# Designing a minibinder for a bacterial cyclic nucleotide-binding domain-containing protein

Target: MFLEHFTNLSFFQGFTPKQIEEISPILDLVPCEKNIVIFEQNQRTDYLYILEEGEVVILYKPYDGPALVVARIHPGGVFGWSAALGREVYTSGALALEASRTIRMRKDALQQFCSQHPETGKILLERLASVISERLKNTYSEVLNILTNGLDSNEDCWRRMDKL

Starting binder: MKKSDDKWSKKFRILLEALDILEEALKEIFTILIKKKEKKEDDDDAKKKLKKALKKKIPIVEEEEDENSDEAKEQIAELKSWIELISKQ

Here is the predicted structure of the unmutated complex.
Amino acid sequence: MFLEHFTNLSFFQGFTPKQIEEISPILDLVPCEKNIVIFEQNQRTDYLYILEEGEVVILYKPYDGPALVVARIHPGGVFGWSAALGREVYTSGALALEASRTIRMRKDALQQFCSQHPETGKILLERLASVISERLKNTYSEVLNILTNGLDSNEDCWRRMDKL
Amino acid sequence: MKKSDDKWSKKFRILLEALDILEEALKEIFTILIKKKEKKEDDDDAKKKLKKALKKKIPIVEEEEDENSDEAKEQIAELKSWIELISKQ
Repeated sequence: MFLEHFTNLSFFQGFTPKQIEEISPILDLVPCEKNIVIFEQNQRTDYLYILEEGEVVILYKPYDGPALVVARIHPGGVFGWSAALGREVYTSGALALEASRTIRMRKDALQQFCSQHPETGKILLERLASVISERLKNTYSEVLNILTNGLDSNEDCWRRMDKL
Repeated sequence: MKKSDDKWSKKFRILLEALDILEEALKEIFTILIKKKEKKEDDDDAKKKLKKALKKKIPIVEEEEDENSDEAKEQIAELKSWIELISKQ
């Protein structure tokens, strides 16, 4: 019953059963327990991830100090795009902050799928672009807010993982 | 592949590259904030480092005349304008 698992995912709302059936062979549905590291900073890239349920934080360690939370990923969000960009390694880590469920695709499988299924591939890329565009707007707003409202006012926000 | 298929792959890649640039900028901001706190750096020194790092990490993408990524180009151009404004302070 793989089709029912994917048809209930928020990422695939609006997809037809035939489209989901075509996409499902390149997807893995991967549950993660709370506090599981999904990938490490500097780990060799392999997968692009979509969060279906739970919460993931993107962690960055610029040196041998505390990890910084640079993004919080909510359901529907995409992370691990270093793989899709063809980078050799992930430039940040990803940690499941809660029990989570992820969907992942190998970096080469998406390109191959779009060649093999151009119509469904276009629809899949449109959905990914929509999610990425939303993330882009949010990240842009965060950078602008820090630049506008001052560096010192946000020091406590970037150190929250130390307080846990 | 047909040109229409290439158009959507290019749009997806351009959006992803823009997001990557903005997240790298955010990482640099946080790195400078940590180093300022740990080293007791003056605010002016930290601002100079931040301005220099952001100008380096947010490249000029004006050579590309592709209409498929106008929103991403506008957001990056606006961010460049803010960095320039802050650089004068």

All structures and binding outcomes here are computed predictions, not measurements.

## Step 1: W8E+L22M+K35L

Problem: How is W8E+L22M+K35L expected to bind relative to the starting design?

Solution: It likely binds better and becomes the best design so far. In binder helix 1, E8 keeps the tryptophan's neighbours, touches target L125 and forms a salt bridge with target K122, despite the like charge of nearby E126. L35 reaches target P62, Y63 and L68, where lysine had no stable partner, while M22 keeps the leucine's contacts. Either the charge pair or the added nonpolar contact could explain the gain.

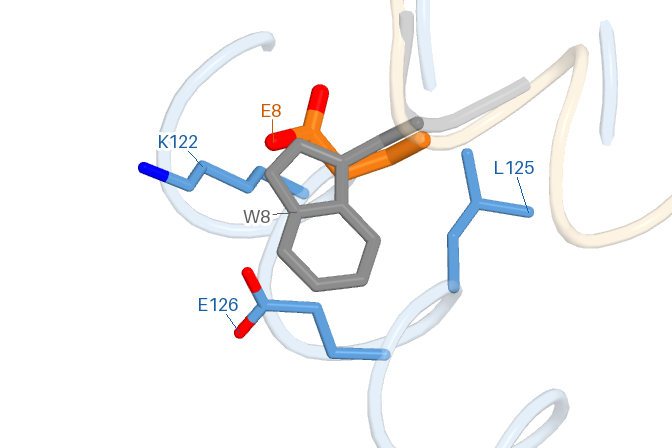
W8E beside target K122, L125 and E126, with the old side chain gray, the new one orange and target residues blue. In every panel, a dashed line is a polar contact in that particular model; the text counts only contacts that most of the models share.

## Step 2: R13K+L16N+L19M

Problem: Is the R13K+L16N+L19M variant predicted to be the better binder?

Solution: No, it is predicted to be far worse, cannot be placed reliably and is discarded. In helix 1, R13 only grazes the target, but L16 and L19 cover a hydrophobic patch around target W81 and I132. Polar asparagine probably suits that patch poorly, though the mutations are not tested separately.

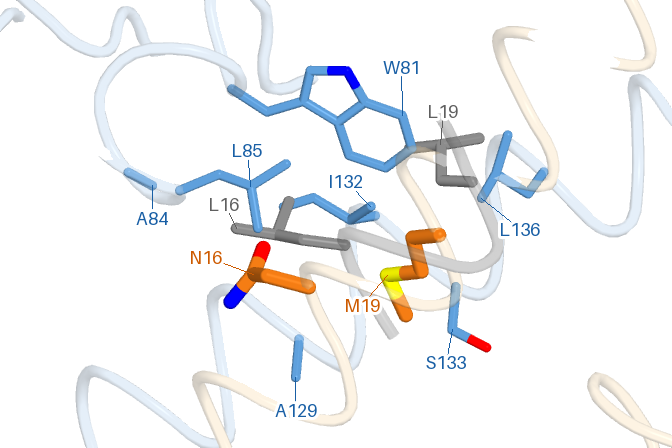
L16N and L19M near target W81, L85, I132 and L136.

## Step 3: L15V+V61A

Problem: Is L15V+V61A likely to make the binder stickier?

Solution: No, it is likely less sticky and is dropped. In helix 1, position 15 trades target A129 for I132, while position 61 in helix 2 stays off the interface. Valine is shorter and less favorable in helices than leucine, which may contribute.

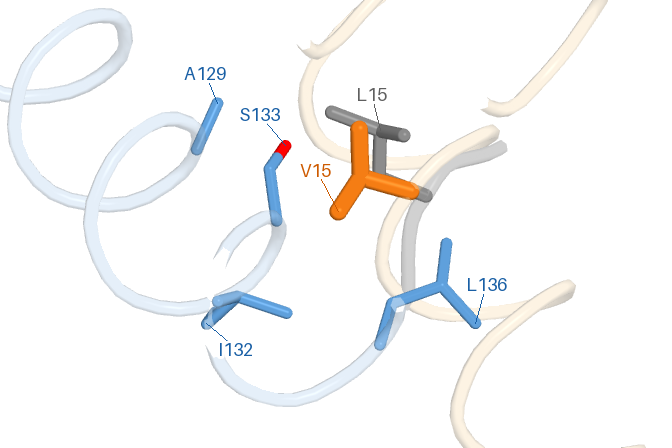
L15V beside target A129, I132, S133 and L136.

## Step 4: I29T+L35I+L54Q

Problem: If I29T+L35I+L54Q were made, would predicted binding suffer?

Solution: Yes, it would suffer, so the mutations are left behind. The new placement is uncertain. Beforehand, helix 1 residues I29 and L35 touch target V143 and I146 and the P62 region respectively, while L54 in helix 2 meets target L147. Threonine and glutamine plausibly make these oily contacts too polar.

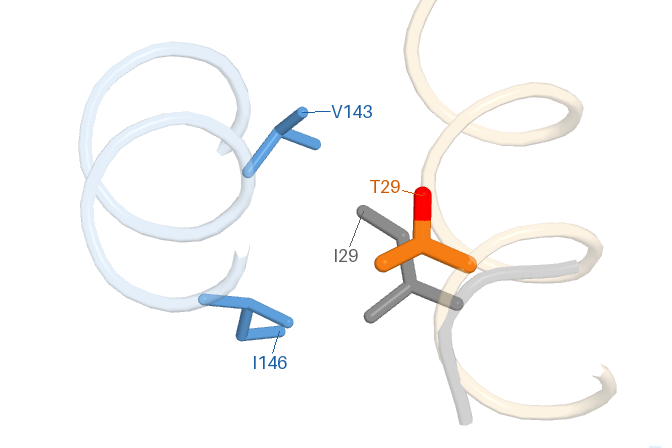
I29T beside target V143 and I146.

## Step 5: L15K+I76F+I83Y

Problem: Would you expect L15K+I76F+I83Y to destabilise the complex?

Solution: Yes, the complex is likely much less stable, and the variant is set aside without a dependable structure. Lysine brings charge where binder L15 rests against target A129. I76 and I83 in helix 3 have no lasting target contacts, so aromatic rings there might instead disturb the binder's own fold.

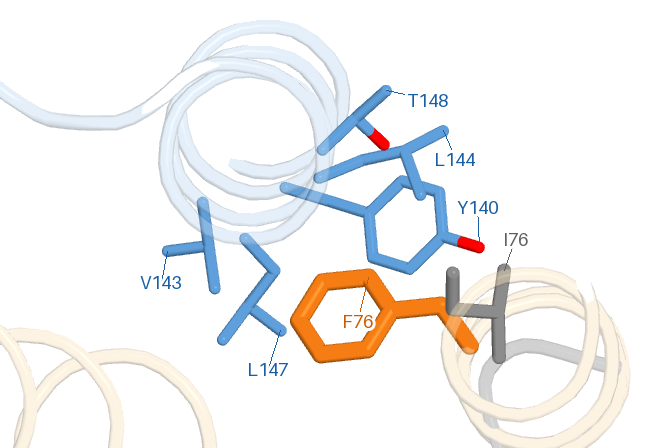
I76F with target Y140, V143, L144, L147 and T148.

## Step 6: K2I+K49R

Problem: How is K2I+K49R expected to bind relative to the best design so far?

Solution: It likely binds far better and becomes the best design so far. In the binder's N-terminal loop, I2 meets target L110, Q111 and L125, where lysine had no firm hold. R49 in helix 2 stays off the interface. Binder L33 and K37 also gain target W158, as other contacts shift. A new hydrophobic anchor is a plausible cause, but neither mutation is isolated.

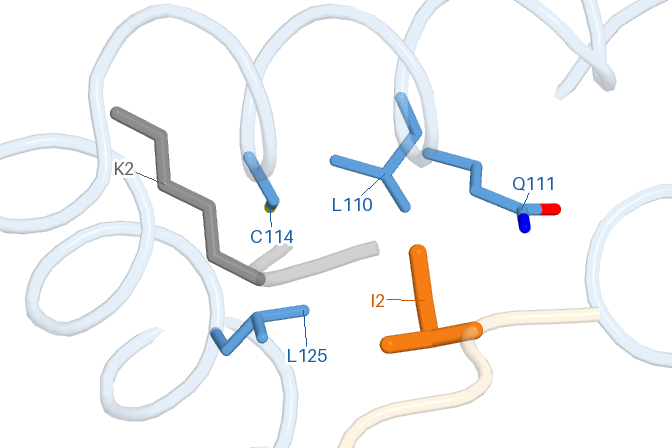
K2I near target L110, Q111, C114 and L125, with the old binder overlaid on the new pose.

## Step 7: L15F+T31A+I86T

Problem: Is the L15F+T31A+I86T variant predicted to be the better binder?

Solution: No, it is predicted to be far worse, has no trustworthy placement and is dropped. Binder L15 now fits against target A129, I132 and S133, where phenylalanine may be too bulky. The other mutations shrink side chains that touch the target: T31 in helix 1 at P62, and I86 in helix 3 at L147.

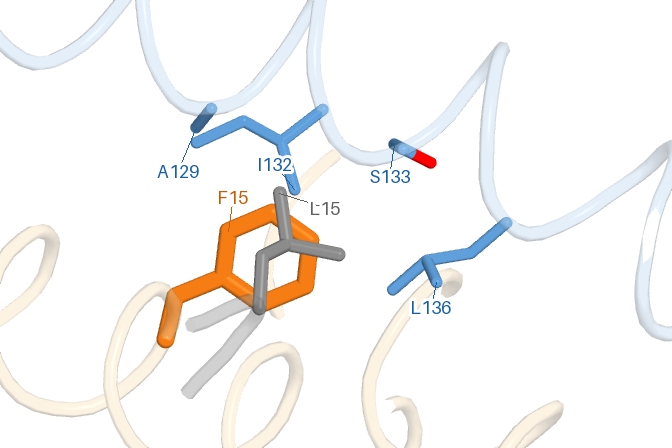
L15F beside target A129, I132, S133 and L136.

## Step 8: E23I+W82M+L85F

Problem: Is E23I+W82M+L85F likely to make the binder stickier?

Solution: No, it is likely much less sticky and is discarded, its position on the target unresolved. Isoleucine cannot keep the salt bridge from E23 in helix 1 to target R135. In helix 3, W82 covers target Y140, V143 and L147, and binder L85 also meets L147. Reshaping these side chains may compound the loss.

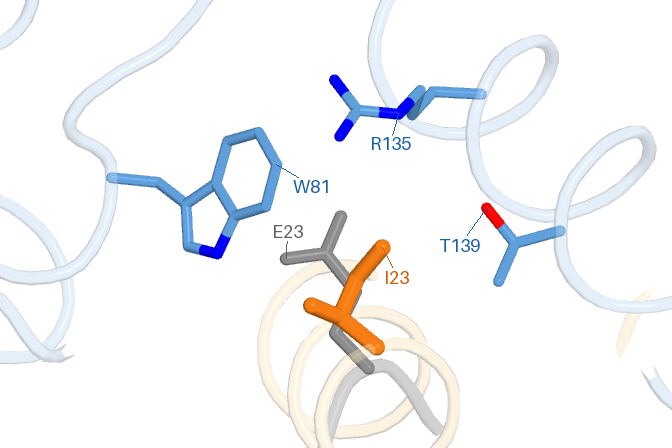
E23I beside target W81, R135 and T139.

## Step 9: L15V

Problem: If L15V alone were made, would predicted binding suffer?

Solution: Yes, severely, so leucine stays. Valine keeps target I132 and S133 but loses A129, as in step 3. Farther along helix 1, L33, I34 and K37 lose target W158, although new contacts form elsewhere. Leucine's reach seems to help seat the whole helix.

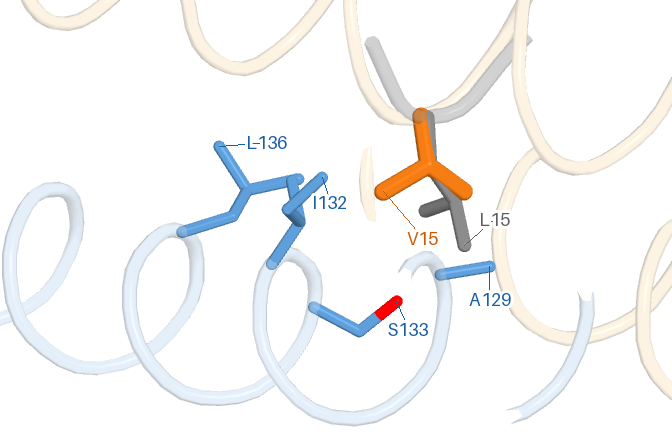
L15V with target A129, I132, S133 and L136.

## Step 10: L16A+T31N

Problem: Would you expect L16A+T31N to destabilise the complex?

Solution: Yes, the complex is likely strongly destabilised, and neither mutation is kept. Binder L16 touches target W81, A84, L85 and I132, whereas alanine reaches only L85. N31 still meets target P62. The emptied hydrophobic patch is the likelier cause, and a new salt bridge from binder E17 to target R87 does not compensate.

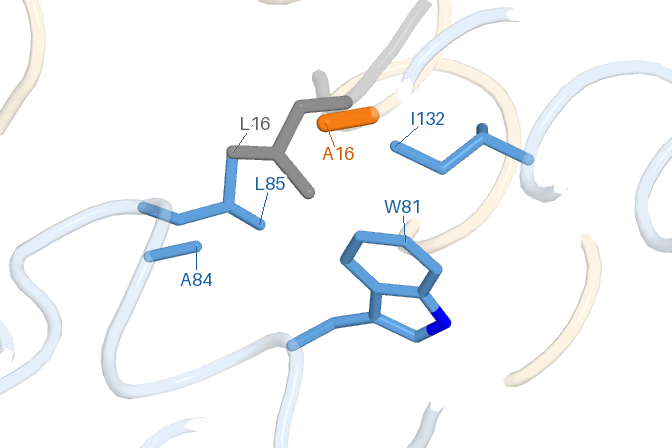
L16A beside target W81, A84, L85 and I132.

## Step 11: E23Q

Problem: How is E23Q expected to bind relative to the best design so far?

Solution: It likely binds far worse, so glutamate stays. Binder Q23 touches target W81 but loses the salt bridge to target R135. Because the side chains are similar in size, this points to the negative charge as what matters.

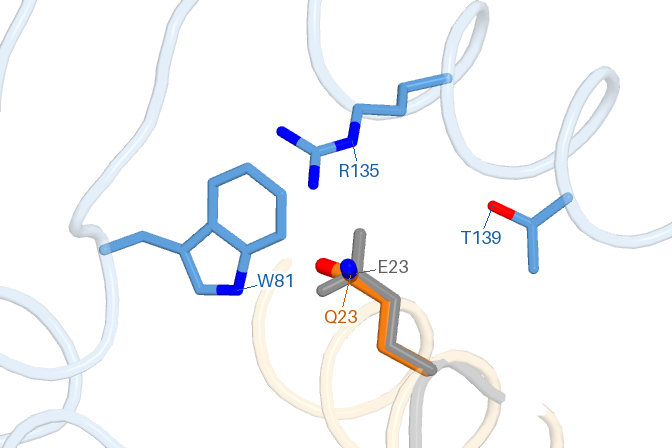
E23Q beside target W81, R135 and T139.

## Step 12: F30I

Problem: Is the F30I variant predicted to be the better binder?

Solution: Yes, it is predicted to be better and becomes the best design so far. Position 30 in helix 1 keeps target I146 and exchanges target L68 for W158, while binder L33 and K37 release W158. A compact hydrophobic side chain may fit here more comfortably than a ring.

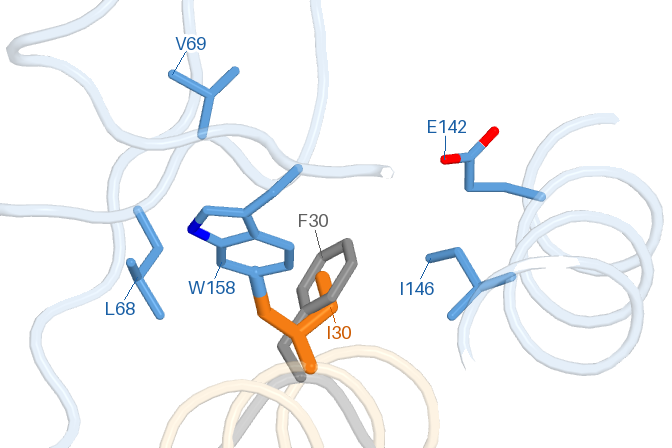
F30I among target L68, V69, E142, I146 and W158.

## Step 13: K57M+A72S

Problem: Is K57M+A72S likely to make the binder stickier?

Solution: No, it is likely far less sticky and is dropped. M57 in helix 2 newly reaches target Y140 and V143, while position 72 in helix 3 stays off the interface. However, binder W82 loses both those target residues, and binder E78 loses Y140. Methionine may be displacing more useful contacts.

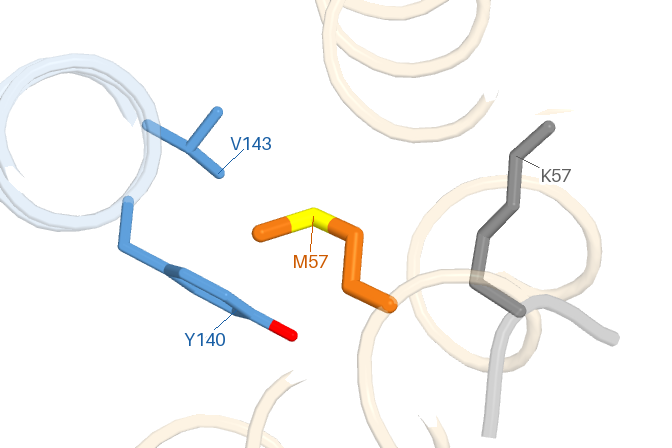
K57M near target Y140 and V143, with the old binder overlaid on the new pose.

## Step 14: N68L+Q75L

Problem: If N68L+Q75L were made, would predicted binding suffer?

Solution: Yes, greatly, so neither is carried forward. Binder loop position 68 stays off the interface. In helix 3, Q75 only brushes target Y140, whereas L75 settles against target L136. Binder I30 loses target I146, but the contacts do not clearly explain so large a decline.

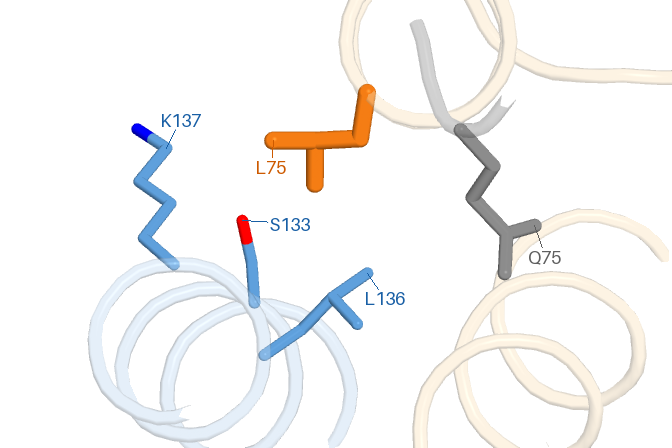
Q75L near target S133, L136 and K137, with the old binder overlaid on the new pose.

## Step 15: M1S+I29M

Problem: Would you expect M1S+I29M to destabilise the complex?

Solution: Yes, it is likely much less stable, and the variant is discarded. At the binder's N-terminus, S1 gains a backbone hydrogen bond to target Q111, while M29 in helix 1 keeps target V143. Binder L15, I30 and L85 lose target S133, I146 and L147 respectively, suggesting a shifted fit that either mutation could cause.

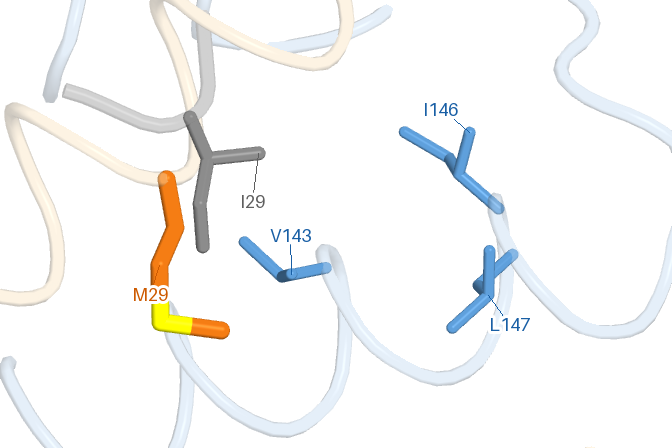
I29M beside target V143, I146 and L147.

## The final design

The best design overall comes from step 12. It carries K2I+W8E+L22M+F30I+K35L+K49R and is predicted to bind far better than the start, with a confidently modelled interface.

Final binder: MIKSDDKESKKFRILLEALDIMEEALKEIITILILKKEKKEDDDDAKKRLKKALKKKIPIVEEEEDENSDEAKEQIAELKSWIELISKQ

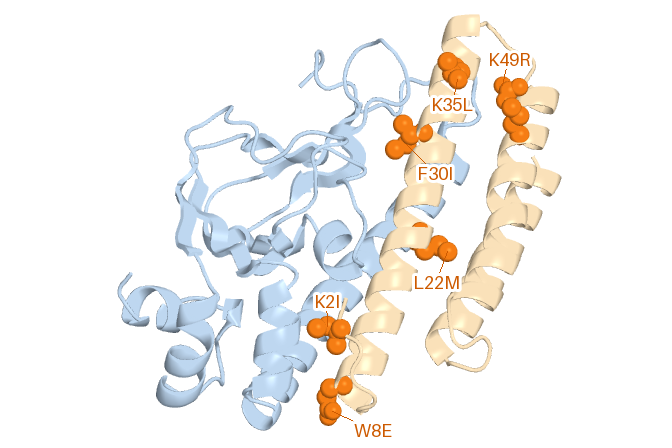
The final complex, with the target pale blue, the binder pale orange and side chains that differ from the start as orange spheres.

## What this target wants

The predictions favor a long first helix with a closely fitted hydrophobic face. Binder F12, L15, L16 and L19 cover the target's W81–L85 and L125–L136 regions, with leucine preferred to valine at 15. Farther along, M22, L26, I29, I30, L33, I34 and L35 extend the nonpolar surface, with isoleucine preferred to phenylalanine at 30. In helix 3, aromatic W82 and aliphatic L85 and I86 gather around target L147.

The clearest polar preference is a negative charge at binder position 23, facing target R135. Binder D20 and E38 also pair with target R87 and R160, and binder K27 hydrogen-bonds to target T91 and S92. Binder I2 and E8 arrive in favorable combinations, but their individual value is uncertain, as neither the I2 contacts nor the E8 salt bridge persists in the final model.

The predictions argue against neutralising E23, shortening L15 or L16, or making the hydrophobic face polar. Extra hydrophobic contact is not enough in itself: the variants adding it at binder positions 57 and 75 lose established contacts and are predicted to bind far worse.